# Swapping antibody side chains against an EFG/EF2 domain-containing protein

The target is a translation elongation factor EFG/EF2 domain-containing protein from Actinomycetes.

Target sequence: MTEPRRFPPHPIRGVHVLRVPRGNCAPYINVTLDFEPAPEGFVFEAVDGVLDDWEWPEDVPSFLNHLVAGIEEELRHEDYGVVVATRAVLRHARAHQVDSGEYSFMLGGKYAVQEALGRAFGLTRRERGLH

Starting antibody Fv, numbered sequentially along each chain: VH: EVQLVESGGGLVQPGGSLRLSCAASGFTFRRYSMHWVRQAPGKGLEWVASILVPIGAASYADSVKGRFTISADTSKNTAYLQMNSLRAEDTAVYYCARDGSRRPLSINNIYLAYWGQGTLVTVSS VL: DIQMTQSPSSLSASVGDRVTITCRASQSVSFNYVAWYQQKPGKAPKLLIYSTSSLASGVPSRFSGSRSGTDFTLTISSLQPEDFATYYCQQNSGFLVLTFGQGTKVELK

All structures and binding effects here come from computation, not measurement.

## Mutant 1

Basically, VH R103Y pushes predicted binding upward. In CDR-H3, R103 forms a salt bridge with the target's loop residue D48, whereas the tyrosine rests against that aspartate. VL Y33 also loses its packing against target F42. Since VH R31 already pairs with D48, a second positive charge may be worth less here than a broad ring. The swap is kept.

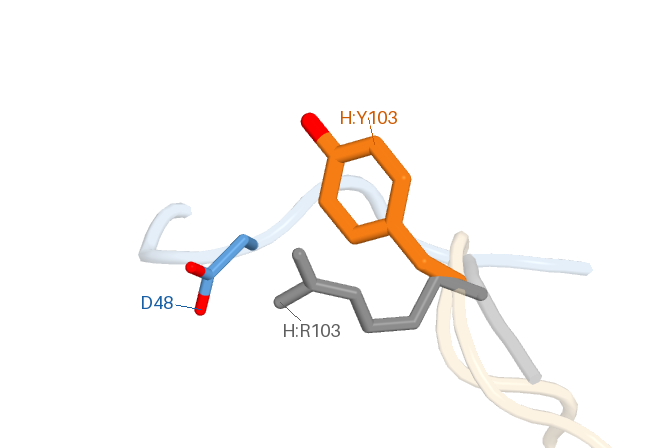
VH R103Y beside target D48, with the old side chain in gray, the new one in orange and the target in blue. Each close-up shows one of several predicted models, with close polar atoms joined by dashes; only those that persist from model to model count as bonds in the text.

## Mutant 2

On a quick pass, VH P104E, L105Y and S106I together seem to hurt predicted binding badly. These CDR-H3 positions follow a target strand: P104 sits against E45, L105 makes a backbone hydrogen bond with A46, and S106 grazes V43 to E45. The mutant cannot be placed reliably, so its new contacts are unknown. A glutamate facing target E45 could be repelled, and the larger neighbours could crowd the strand. All three swaps are dropped.

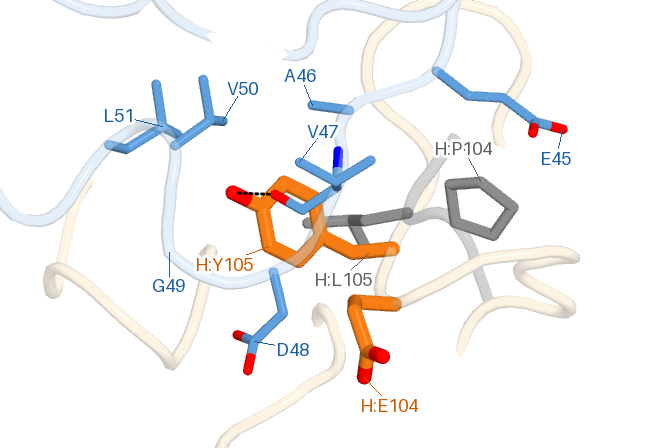
VH P104E and L105Y near target residues E45 to L51.

## Mutant 3

With VH R31F, VH P104N and VL F95N, the prediction is far worse than for the best design so far. In that design, R31 of CDR-H1 pairs with target D48 and P104 leans on target E45. F95 of CDR-L3 covers target P61 and hydrogen-bonds through its backbone to target N65. No trustworthy binding arrangement emerges for the mutant. Giving up a charge pair and an aromatic contact at once may be too costly, and none of the swaps is kept.

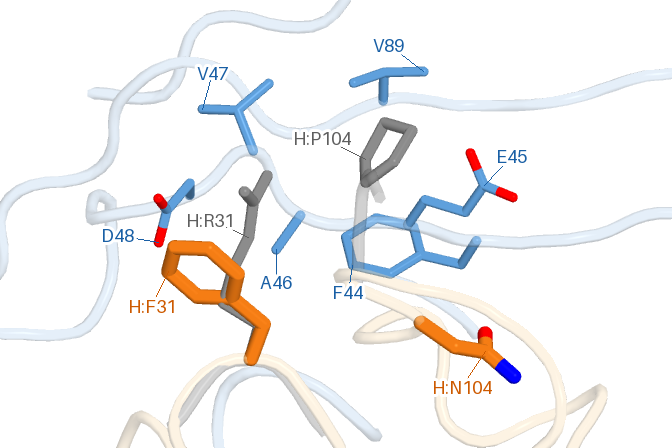
VH P104N and R31F, laid onto the earlier design's pose, near target F44 to D48 and V89.

## Mutant 4

Once VH S106A, VL S30N and VL Y33H are made, the predicted interaction stays about as strong as in the best design so far. In CDR-L1, histidine keeps the tyrosine's contact with target E40, gives up G41 and V43, and hydrogen-bonds to the backbone of F42 instead of E40. VH A106 and VL N30 only brush the target.

Elsewhere, VH R102 gains a salt bridge with target E36 but nears the like-charged R87, and VH I107 loses its backbone bond to target F44. Gains and losses plausibly cancel, and the swaps are left behind.

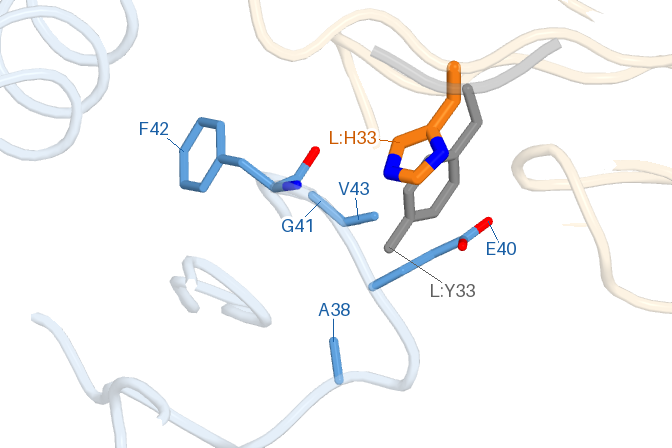
VL Y33H beside target A38 and E40 to V43.

## Mutant 5

The binder with VH P104A, VH L105V and VL Y33F should bind less avidly than the best design so far, according to the prediction. Alanine loses the proline's contact with target E45, while valine keeps the backbone bond to target A46. Phenylalanine still covers target G41 and V43 but has no hydroxyl, and the hydrogen bond to the E40 backbone disappears. VL F95 also loses its bond to target N65. These losses may outweigh small gains, such as VH I107 reaching target V68. The swaps are discarded.

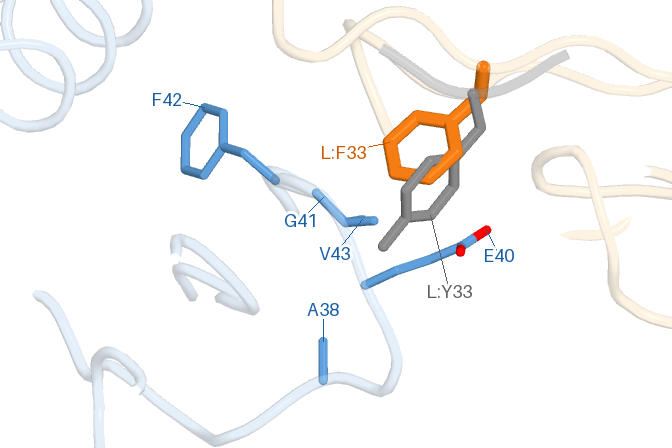
VL Y33F next to target A38 and E40 to V43.

## Mutant 6

Under the VH L105P, VL Y33V and VL S51A variant, the interaction is predicted to be strongly disfavoured. Proline has no backbone NH to donate, and position 105 loses its hydrogen bond with target A46. Valine at VL 33 makes no lasting contact where tyrosine covered target E40, G41 and V43. VL 51, in CDR-L2, only skims target E40 either way.

The target's D48, L51 and V60 also lose contacts with VH R31 and I55. Weakening the hold at both ends of the strand probably loosens the wider interface. Nothing carries forward.

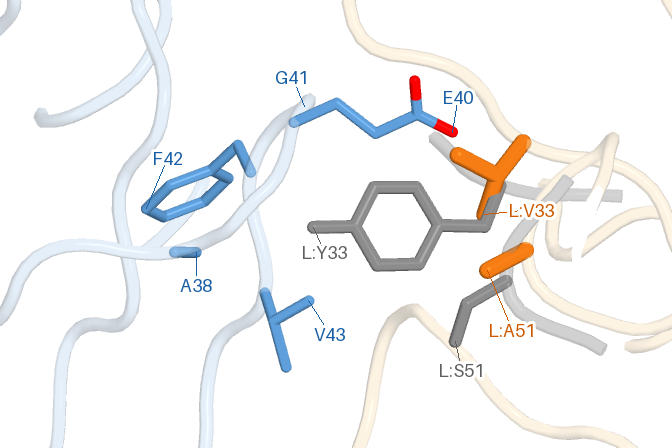
VL Y33V and S51A near target A38 and E40 to V43.

## Mutant 7

Basically, VH I55V moves predicted binding downward. This CDR-H2 position touches the target's helical residues L51 and V60 with either side chain, so the contacts do not explain the drop. Valine is one carbon smaller and may fill the space less well in this design. Isoleucine stays.

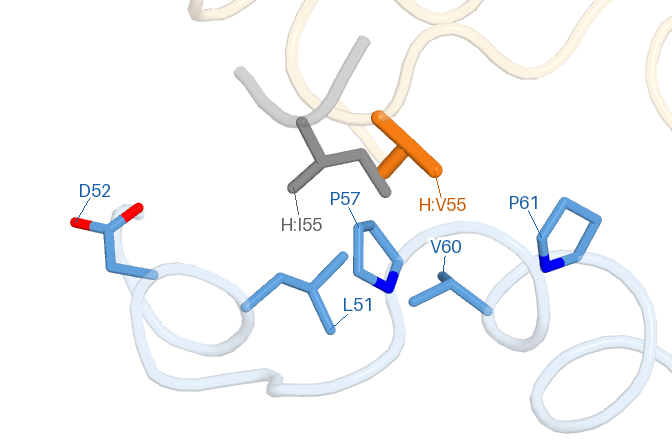
VH I55V among target L51, D52, P57, V60 and P61.

## Mutant 8

At a glance, VH L52I, VL S30Q and VL G94D seem to hurt predicted binding. All three lie at the fringe. VH 52 grazes target L51 and now V60, VL Q30 just reaches target R76, and VL 94 stays in faint contact with target N65. VL Y33 even gains contacts with target F42, so the interface offers no clear explanation. Replacing a flexible glycine might strain CDR-L3, but that swap is not tested alone. The set is dropped.

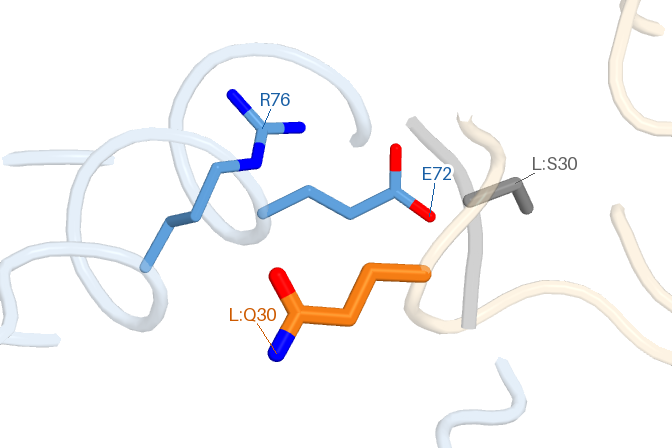
VL S30Q near target E72 and R76.

## Mutant 9

For VH R30L, VH S106R and VL F95H, the computed result is much worse than for the best design so far. Beforehand, R30 lightly touches target D48, S106 lies along the target strand, and F95 rests on target P61. The mutant's position on the target is too uncertain to read contacts from. A long arginine may not fit beside the strand, and histidine is a more polar cover for P61. None of the swaps is retained.

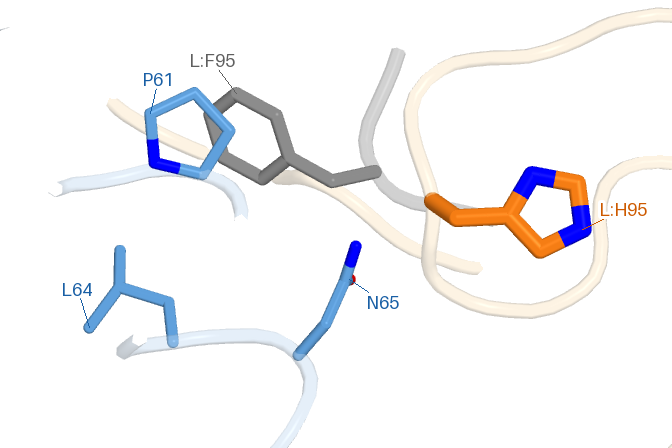
VL F95H beside target P61, L64 and N65.

## Mutant 10

Once VH S106P is made, the predicted interaction is undermined. Serine grazes target V43, F44 and E45, and proline grazes only the last two. VL Y33 also stops pressing against target E40. Such small changes give little explanation, though proline may restrict the backbone in a way that this version of CDR-H3 accommodates poorly. Serine stays.

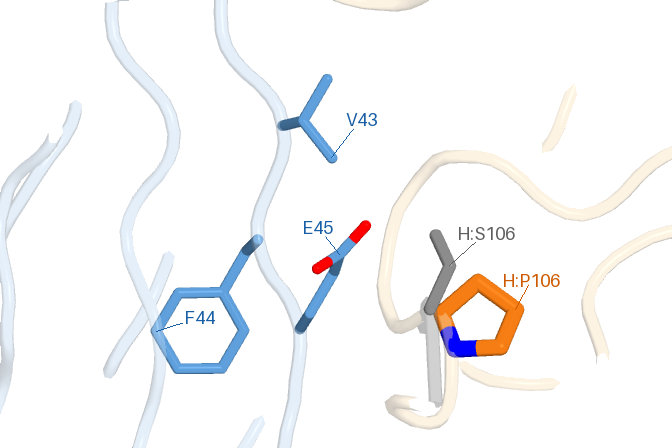
VH S106P alongside target V43, F44 and E45.

## Mutant 11

The binder with VH I55L, VH N108Y and VL F31L is expected to bind far less avidly than the best design so far. In that design, I55 touches target L51 and V60, and N108 of CDR-H3 hydrogen-bonds to the target F44 backbone. F31 of CDR-L1 nestles among target F42, E72, R76 and V84.

The mutant finds no dependable placement. Tyrosine cannot reproduce a compact amide's bonding geometry, and leucine offers less surface than phenylalanine, so either could contribute. All three swaps are set aside.

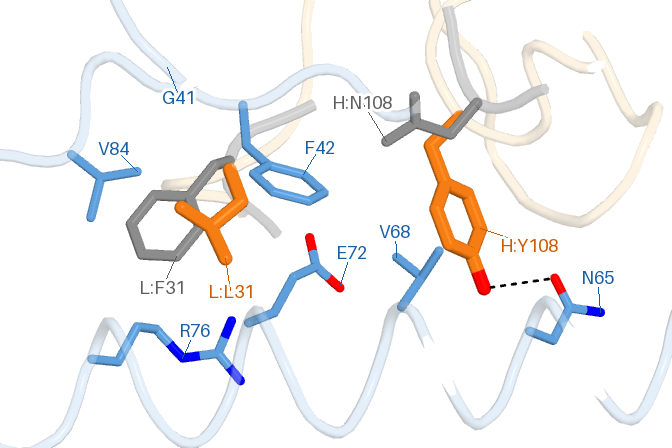
VL F31L and VH N108Y near target G41, F42, N65, V68, E72, R76 and V84.

## Mutant 12

Under the VH I55V and P104R variant, the interaction is predicted to be favoured. Proline only lay against target E45. Arginine forms salt bridges with target E36 and E45 and stretches along V47 and V89, although it approaches the positive R87. Valine still touches target L51 and V60. Elsewhere, VH R30 gains a salt bridge with target D52, while VL F95 loses its bond to target N65.

Because I55V alone lowered predicted binding in this same design, the gain points to P104R, whose long, positive side chain suits the acidic patch. Both swaps carry forward.

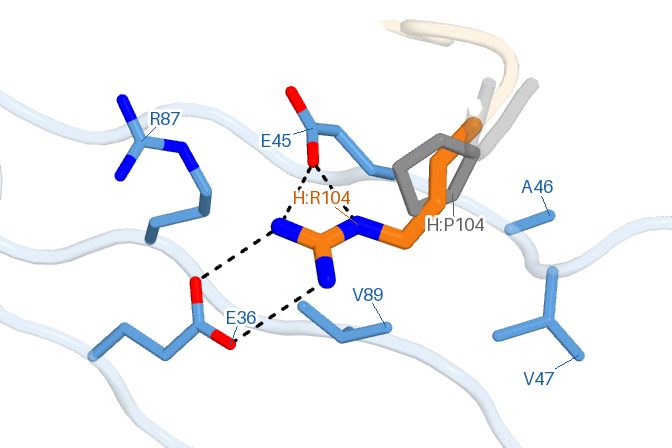
VH P104R among target E36, E45, A46, V47, R87 and V89.

## Mutant 13

Basically, VH P54S, L105I and S106P push predicted binding upward. In CDR-H2, serine gives up the proline's contact with target L51 and skims D52. I105 keeps the backbone bond to target A46 and now packs against it too, while P106 remains peripheral. VH I107 gains contact with target E45, VH V55 shifts from target V60 to P57, and VL F95 recovers its bond to target N65. Some CDR-H1 contacts with target D48 are lost.

S106P alone was unfavourable earlier, but its neighbours at 104 and 105 are now different. The new stretch may sit better against the strand, although no single swap can be credited. All three are kept.

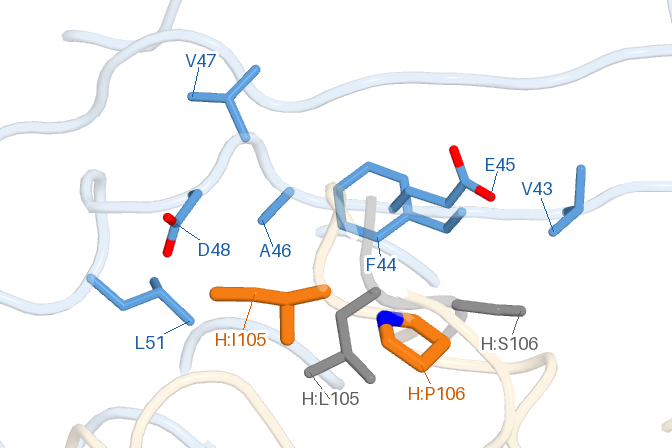
VH L105I and S106P along target V43 to D48, with L51 nearby.

## Mutant 14

On a quick look, VH A58T seems neutral for predicted binding. Alanine at this CDR-H2 position has no persistent target contact, and threonine merely brushes target P61. VH R31 loses its salt bridge with target D48 and VH V55 slips off target P57, without a clear overall cost. Alanine stays.

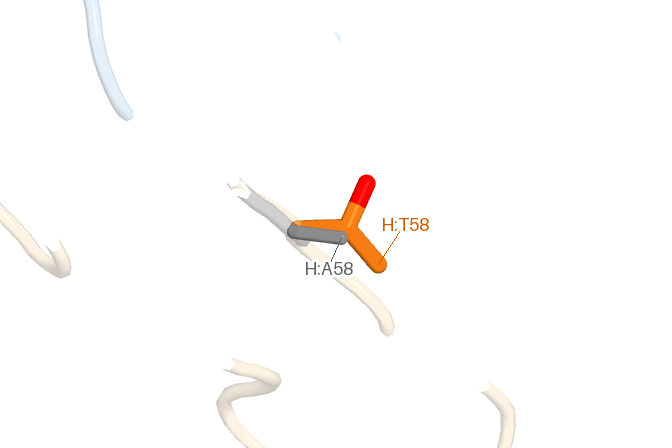
VH A58T, with no target residue close enough to be drawn.

## Mutant 15

With VH I107N and VL F31D, the prediction falls far below the best design so far. I107 bonds backbone to backbone with target F44 and lies against F44, E45, A46 and L64. F31 makes a similar bond with target F42 and fits among F42, R76 and V84. No reliable complex is obtained for the mutant. Small polar side chains probably cannot replace this much hydrophobic contact, and both swaps are rejected.

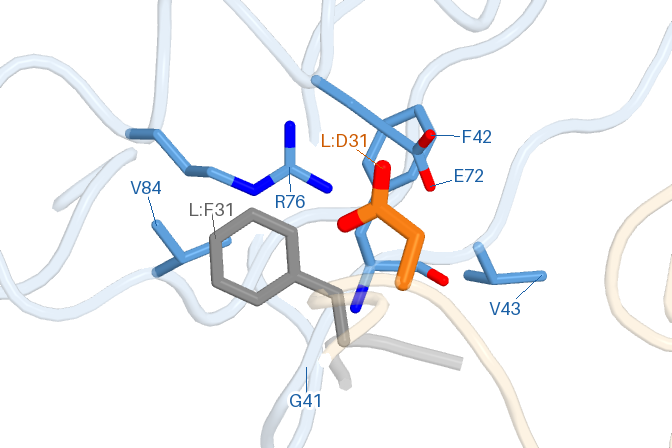
VL F31D, laid onto the earlier design's pose, near target G41, F42, V43, E72, R76 and V84.

## The final design

Mutant 13 is the best overall, with a confidently modelled interface and predicted binding far above the starting design's. It carries VH P54S, I55V, R103Y, P104R, L105I and S106P, with VL unchanged.

Final sequence: VH: EVQLVESGGGLVQPGGSLRLSCAASGFTFRRYSMHWVRQAPGKGLEWVASILVSVGAASYADSVKGRFTISADTSKNTAYLQMNSLRAEDTAVYYCARDGSRYRIPINNIYLAYWGQGTLVTVSS VL: DIQMTQSPSSLSASVGDRVTITCRASQSVSFNYVAWYQQKPGKAPKLLIYSTSSLASGVPSRFSGSRSGTDFTLTISSLQPEDFATYYCQQNSGFLVLTFGQGTKVELK

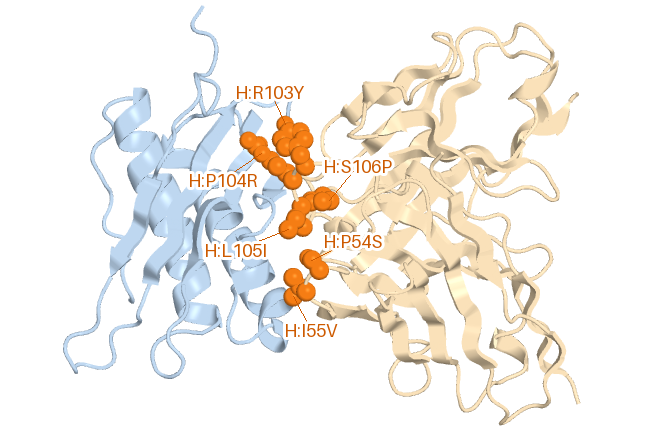
The whole final complex, with the target in pale blue, the binder in pale orange and the side chains that differ from the start as orange spheres.

## What this target wants

The predictions favour a binder that hydrogen-bonds along the target's backbone from E40 to A46. VH I105, I107 and N108 do this together with VL F31 and Y33. That suggests a non-proline hydrophobic residue at VH 105, a compact amide at VH 108 and a ring able to hydrogen-bond at VL 33.

They also favour hydrophobic cover: VH I107 against target F44 and L64, VL F31 against F42 and V84, VL F95 against V60, P61 and L64, and VH 55 against L51. Arginine at VH 104 suits target E36 and E45. Near target D48, the favoured design has arginine at VH 31 and tyrosine at VH 103.

The predictions discourage polar replacements at VH 107, VL 31 and VL 95, acid at VH 104, and bulk at VH 106 or 108, though this evidence comes from combined swaps. Fringe changes at VL 30 and VH 58 show no benefit. Context matters too: VH I55V and S106P are each predicted to weaken binding alone, yet both belong to the best design.